A nanobody against a Rhizobium mongolense sugar transporter ATPase

The starting design is a 119-residue nanobody that rests its three binding loops (CDRs) and part of its framework against strands and neighbouring loops of the target, the ATPase subunit of an ABC-type sugar transport system from Rhizobium mongolense. All structures and binding outcomes here are computed, not measured.

Target: MNLFEGRVGEGQFHLDQGVMLPLPPCETPADVHTYGVRPEHLTISETGIPATVLVVEPTGAETHVVMLIGSQTAAMVLHDRVTLRLGEAIKVVPDLSKTHLFSSKGMRLN

Starting design: QVKLQESGGGLVQPGESLTLSCAVSVRDFLRYLVGWYRQAPGKQREMVASIFELGLTQYLDSVKGRFTVSRDNTKNTVKLQMNSLKPEDTAIYYCNAQDVSIYVRTRYWGQGTQVTVSS

Structure prediction before any mutation:
Amino acid sequence: MNLFEGRVGEGQFHLDQGVMLPLPPCETPADVHTYGVRPEHLTISETGIPATVLVVEPTGAETHVVMLIGSQTAAMVLHDRVTLRLGEAIKVVPDLSKTHLFSSKGMRLN
Amino acid sequence: QVKLQESGGGLVQPGESLTLSCAVSVRDFLRYLVGWYRQAPGKQREMVASIFELGLTQYLDSVKGRFTVSRDNTKNTVKLQMNSLKPEDTAIYYCNAQDVSIYVRTRYWGQGTQVTVSS
């Protein structure tokens, strides 16, 4: 699972480098410190979270991508064949129904 | 086990330069995103610069044009050239390495090196 450290503000989860992650459409607790999303719950979109491609590994029917989001690395698993290059700028979107929020003490909040 | 060893910190005057160096003790150095972070007293730690492979770099906006990150993949080292230093650059500077393997995404931190810019 990808784990991002940050803080909630203005209805979004703020990372460094000005990057924001969308929050699920529920009441957000005040003590959110970590945002989690599994690699298989991320997809490429024309709009969304800015990411920079670092590694692309095709594995038969899947494509495994490691990317830079803000200053942090994250993994994504795509079920389609996609041609991506090192350093390519892409946009990704999480499945908000599959996102996980954690407190500063590591307690799951949703 | 990954070890990071910073060097090159010190006390300098405004406008002077320093070079920080980070030795990264790993077998597969090319698989690491290596970055410099800094933390001033009472502030949150912030990314200053990072580098993946030979040319994929990021910079904090306030240091862009003054700082240059580079890596030597034969010596497993990453350097931060800091030019035109200002008092606001005073901080402990930490080396960070992130494994970009799809199976392992562990972050490693050095002990830090103090940079002080005073008048």

Numbering is sequential along each chain, and residues belong to the nanobody unless marked as the target's. Each mutant is made from the baseline, the best design so far, and compared with it.

Phe52 in CDR2 lies against target Leu54, Val55 and Leu86. Does histidine in place of Phe52 raise binding? It doesn't; predicted binding falls sharply. No reliable pose emerges, but in this setting the more polar ring probably suits the hydrophobic patch poorly.

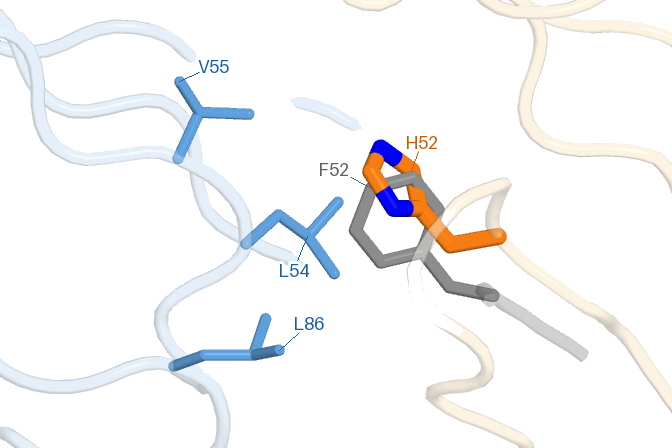
Histidine (orange) in place of Phe52 (gray), with target Leu54, Val55 and Leu86 (blue). Throughout, dashed lines are the polar contacts of just the one model drawn; some don't hold up in repeat predictions, and the text doesn't count them.

Val100 in CDR3 grazes target Leu54, Val55, Val66 and Thr73. Would alanine in its place make a stronger or weaker binder? Stronger, by prediction, and this becomes the baseline. Alanine brushes the first three, while Glu53 leaves target Leu86. The contacts don't explain the gain, though a smaller residue may ease the fit.

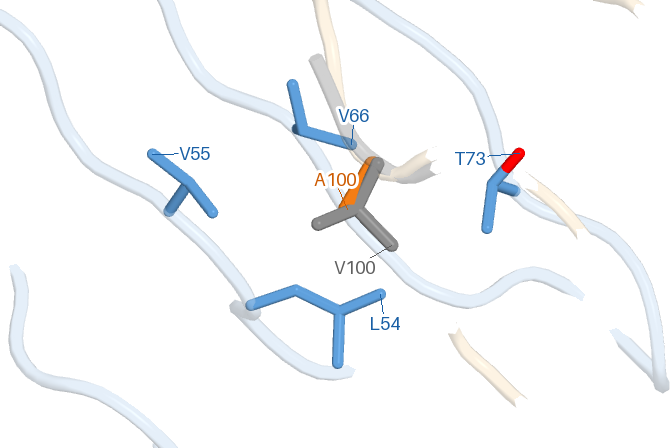
Alanine in place of Val100, with target Leu54, Val55, Val66 and Thr73.

Arg105 in CDR3 now hydrogen-bonds to the backbone and side chain of target Thr73. Would a mutant with valine there beat the baseline? Probably not; they are predicted to be about even, so arginine stays. Valine only skims target Thr73, but a new contact between binder Leu54 and target Leu86 may compensate.

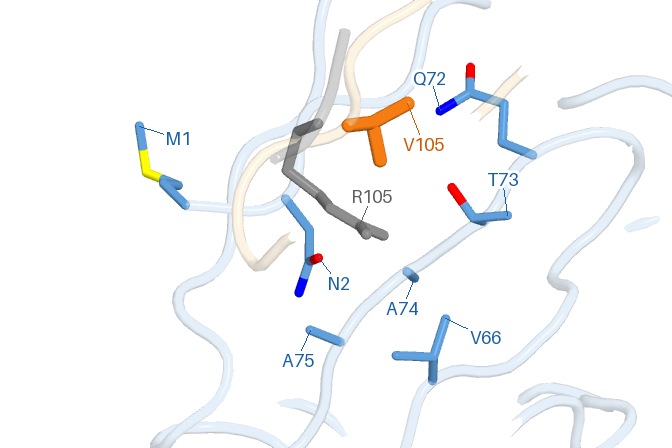
Valine in place of Arg105, with target Asn2, Gln72 and Thr73.

Binder Leu54 in CDR2 has no steady partner, and Arg105 bonds to target Thr73. Do valine in place of Leu54 and glutamine in place of Arg105 raise, lower or preserve binding? They raise it in the model, and both are kept. Val54 has no steady partner either, but Gln105 meets target Asn2 and hydrogen-bonds to the backbone of target Leu3 and Thr73. Bridging two strands may help, though neither substitution is tested alone.

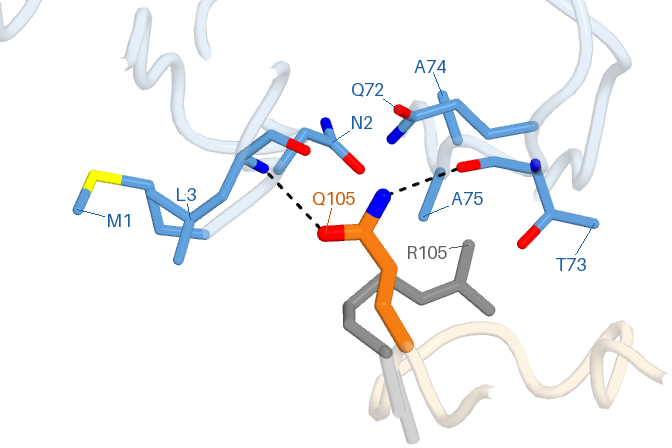
Glutamine in place of Arg105, with target Asn2, Leu3 and Thr73.

Tyr59 in CDR2 brushes target Gln17, and Ala100 grazes target Val55, Val66 and Thr73. Do asparagine in place of Tyr59 and isoleucine in place of Ala100 raise binding? They don't; predicted binding drops steeply. Asn59 keeps its light contact and Ile100 presses on target Leu54 and Val55, but Leu33 loses target Thr73. Bulk at position 100 may push neighbours away.

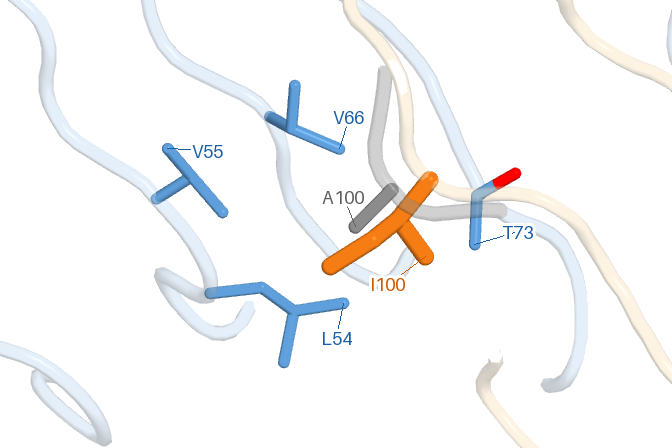
Isoleucine in place of Ala100, with target Leu54, Val55, Val66 and Thr73.

Leu33 in CDR1 rests on target Thr73, and Arg107 in CDR3 skims target Gln72. With threonine in place of Leu33 and glutamine in place of Arg107, is the binder stronger or weaker? Much weaker, as modelled. There is no dependable pose to inspect, though threonine may lack leucine's reach.

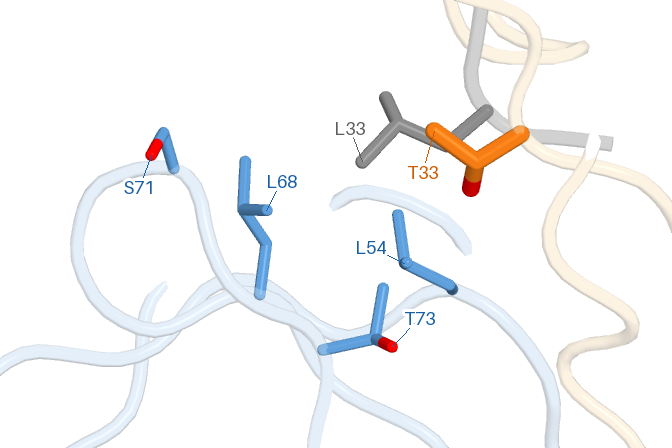
Threonine in place of Leu33, with target Leu68, Ser71 and Thr73.

Ala100 lightly touches target Val55, Val66 and Thr73, while Gln105 bridges target Leu3 and Thr73. Would methionine in place of Ala100 with leucine in place of Gln105 beat the baseline? Probably not; it is predicted to fall far short. Met100 contacts target Leu54, Val66 and Thr73, but leucine cannot make glutamine's hydrogen bonds. Leu33 also loses target Thr73, and framework Tyr37 its bond to target Ser71, again suggesting crowding.

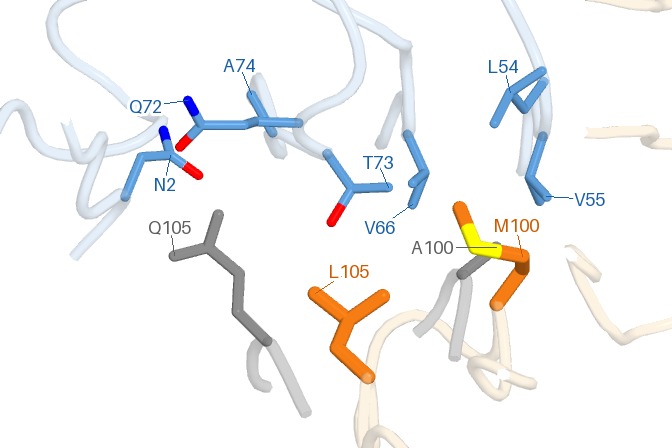
Leucine in place of Gln105 and methionine in place of Ala100, with target Asn2, Leu54, Val66 and Thr73.

Phe52 covers target Leu54 and Leu86, and Ser101 in CDR3 grazes target Val66. Do arginine in place of Phe52 and tryptophan in place of Ser101 raise, lower or preserve binding? They greatly lower predicted binding, leaving the pose uncertain. Either a charge among leucines or tryptophan's bulk could be responsible.

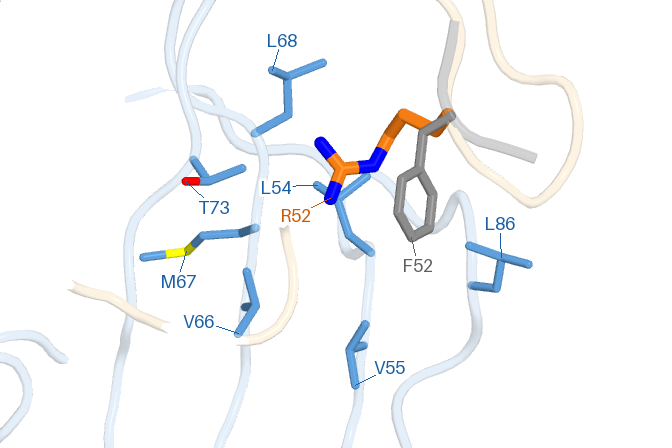
Arginine in place of Phe52, laid onto the baseline pose, with target Leu54, Val55 and Leu86.

Leu33 sits on target Thr73, and Leu56 in CDR2 on target Leu86 and Gly87. Do glutamate in place of Leu33 and phenylalanine in place of Leu56 raise binding? They don't; computed binding is far weaker, with no trustworthy pose. Burying glutamate's charge may be costly, but the larger ring could also interfere.

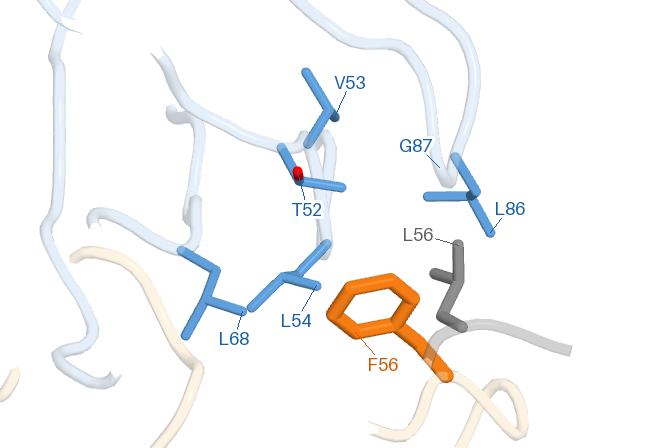
Phenylalanine in place of Leu56, with target Thr52, Leu86 and Gly87.

With glycine alone in place of Leu33, which leans on target Thr73, is the binder stronger or weaker? Far weaker, by prediction. Gly33 makes no lasting contact, and Phe52 trades target Leu86 for target Leu68 and Thr73. Leucine apparently fills a space that helps keep CDR2 in position.

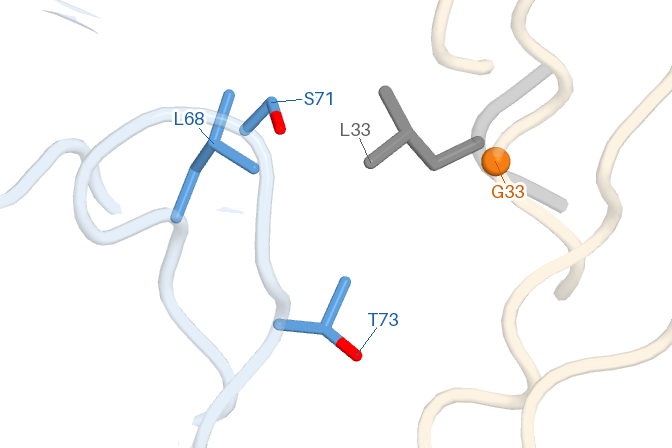
Glycine in place of Leu33, with target Leu68, Ser71 and Thr73.

In this baseline's CDR2, Glu53 touches target Leu86, while Gln58 meets target Leu68 and hydrogen-bonds to the backbone of target Gly70. Would leucine in place of Glu53 with tryptophan in place of Gln58 beat the baseline? Probably not; it is expected to fall short. Leu53 keeps the old contact, and Trp58 spreads over target Thr52, Leu54 and Leu68. That extra surface may not repay the lost hydrogen bonds, from position 58 to target Gly70 and from Gln105 to target Leu3.

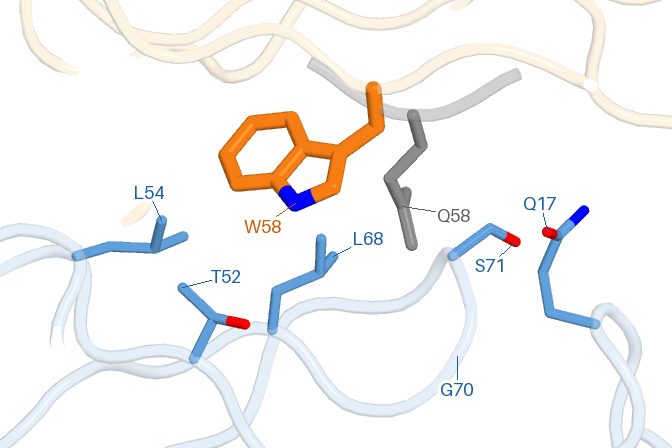
Tryptophan in place of Gln58, with target Thr52, Leu54, Leu68 and Gly70.

Ala100 skims target Val55, Val66 and Thr73, and Ile102 in CDR3 lies against target His64 and Val66. Do methionine in place of Ala100 and histidine in place of Ile102 raise, lower or preserve binding? They lower it sharply in the model. Met100 reaches target Leu54 and Val66, but His102 finds no steady partner. Leu33 and Tyr37 lose their contacts as in the earlier methionine mutant, which points to crowding.

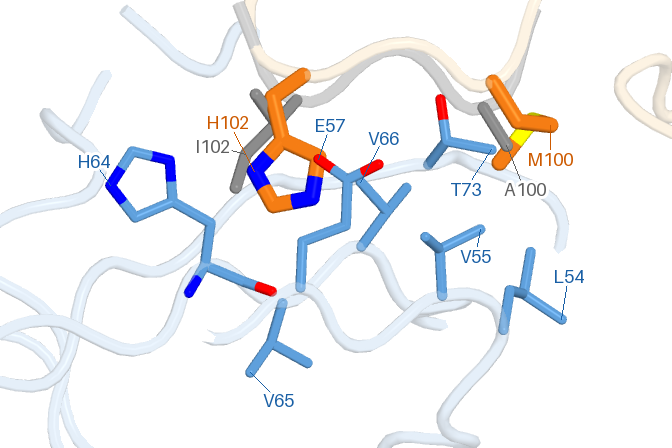
Histidine in place of Ile102 and methionine in place of Ala100, with target Leu54, His64 and Val66.

Phe52 contacts target Leu54 and Leu86, and Ile102 target His64 and Val66. Do histidine in place of Phe52 and tyrosine in place of Ile102 raise binding? They do, by prediction, and both enter the baseline. The pose shifts: His52 keeps target Leu54, Tyr102 spans target Pro39, Glu40, His64 and Val77, and Val54 gains target Leu54 and Leu86. Since histidine alone hurt the starting design, tyrosine's broad ring plausibly drives the gain, although the intervening substitutions may also make histidine acceptable.

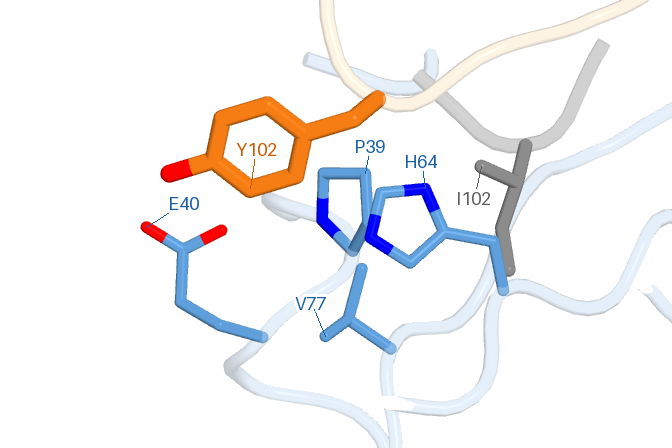
Tyrosine in place of Ile102, the old binder laid onto the new pose, with target Pro39, Glu40, His64 and Val77.

Leu33 still meets target Thr73, and Tyr102 covers the patch around target His64. With isoleucine in place of Leu33 and proline in place of Tyr102, is the binder stronger or weaker? Much weaker, as computed, and no convincing pose appears. Proline removes the aromatic ring and may distort CDR3, while isoleucine's different branching may fit poorly.

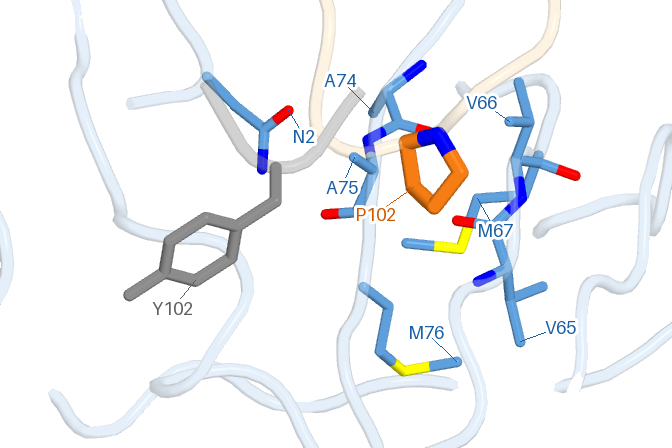
Proline in place of Tyr102, laid onto the baseline pose, with target Val66, Ala74 and Ala75.

Val54 nestles against target Leu54, Leu86 and Gly87, and Ser101 brushes target Pro39 and Ala75. Would phenylalanine in place of Val54 with aspartate in place of Ser101 beat the baseline? Probably not; predicted binding falls far short. Phe54 retains only target Leu86, Asp101 has no stable contact, and Arg31 in CDR1 loses a salt bridge to target Glu57. The ring may be too large, or the new charge unwelcome.

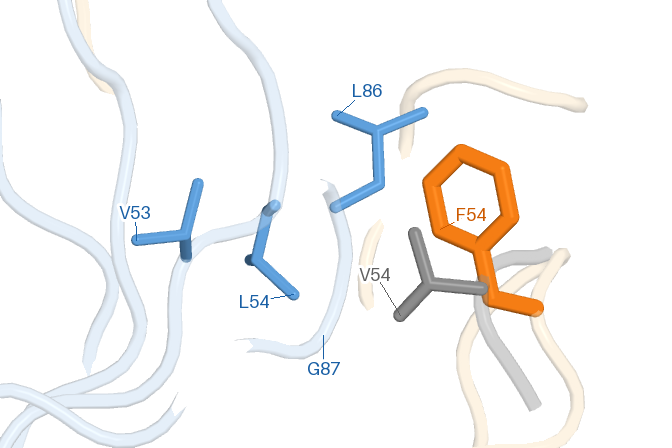
Phenylalanine in place of Val54, with target Leu54, Leu86 and Gly87.

Arg31 pairs with target Glu57, and Tyr102 lies across target Pro39, Glu40, His64 and Val77. Do aspartate in place of Arg31 and histidine in place of Tyr102 raise, lower or preserve binding? They lower modelled binding greatly. Asp31 makes no steady contact and His102 merely grazes target Val66. Tyr103 takes over target Pro39 and His64, apparently too little to replace the salt bridge and the broader coverage.

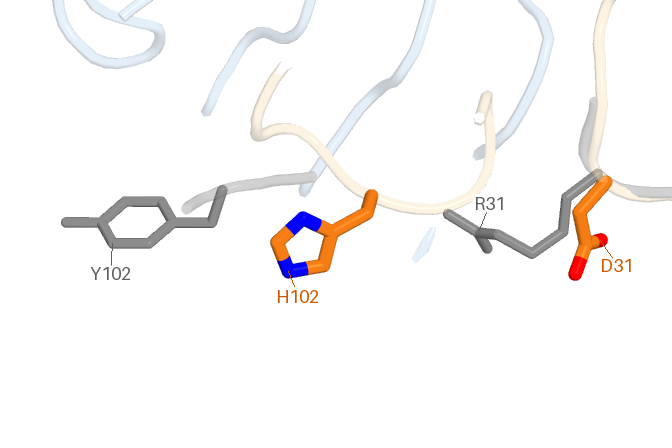
Histidine in place of Tyr102 and aspartate in place of Arg31, the old binder laid onto the new pose, with no target residue near enough to draw.

Arg31 and Leu33 engage target Glu57 and Thr73 respectively. Do threonine in place of Arg31 and glutamine in place of Leu33 raise binding? They don't; predicted binding is far lower and the pose unresolved. CDR1 gives up both a positive charge and a nonpolar side chain, and either could matter.

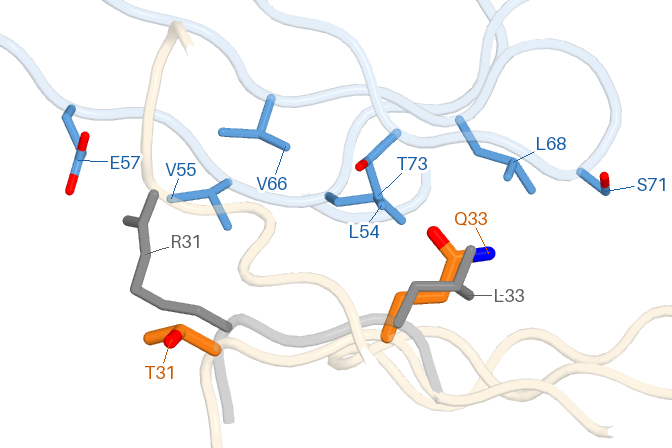
Glutamine in place of Leu33 and threonine in place of Arg31, laid onto the baseline pose, with target Glu57 and Thr73.

Gln98 in CDR3 hydrogen-bonds to the backbone of target Ser71 and Thr73, while Ser101 skims target Pro39 and Ala75. With aspartate in place of Gln98 and threonine in place of Ser101, is the binder stronger or weaker? Far weaker in the model, with no reliable pose. Aspartate is shorter and lacks glutamine's hydrogen-bond donor, a plausible cause, though threonine may contribute.

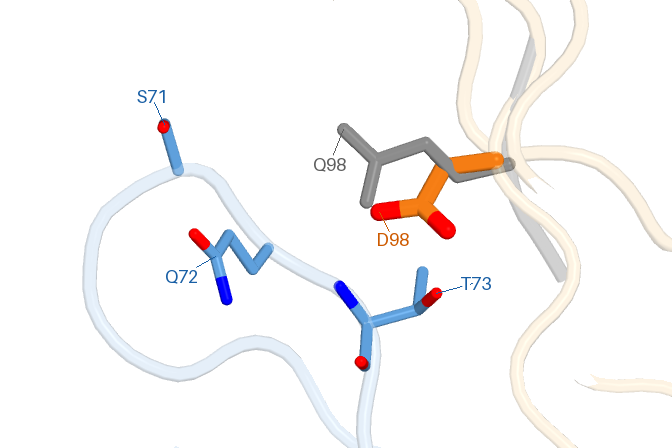
Aspartate in place of Gln98, laid onto the baseline pose, with target Ser71, Gln72 and Thr73.

The best design overall carries His52, Val54, Ala100, Tyr102 and Gln105. It is predicted to bind far better than the start, with a confidently modelled interface.

Final design: QVKLQESGGGLVQPGESLTLSCAVSVRDFLRYLVGWYRQAPGKQREMVASIHEVGLTQYLDSVKGRFTVSRDNTKNTVKLQMNSLKPEDTAIYYCNAQDASYYVQTRYWGQGTQVTVSS

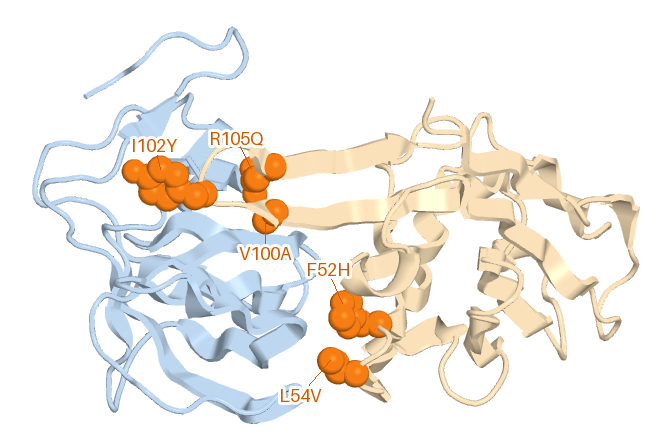
The final complex, with the target pale blue, the binder pale orange and the substituted side chains as orange spheres.

The predictions favor a binder built around target Thr73, with Leu33 against it and Gln98 and Gln105 hydrogen-bonding to the backbone there and at target Ser71 and Leu3. Position 105 has some latitude, since valine matches arginine. Tyr37 and Gln58 add hydrogen bonds to the target loop at Gly70 and Ser71. Position 100 does best small, and in the final pose its alanine fits against target Thr73, Ala74 and Ala75.

Around that core, the predictions favor a broad aromatic ring at 102 for the patch at target Pro39 and His64, compact hydrophobic residues at 54 and 56 for the target's leucines, and a positive charge at 31 facing target Glu57. They disfavor removing the side chain at 33 and, on the evidence of paired substitutions, polarity at 33, bulk at 54, 58 or 100, arginine at 52, and acids at 31 or 98. Histidine at 52 is favored only alongside the other retained substitutions, so a side chain is best judged in the pose its neighbours create.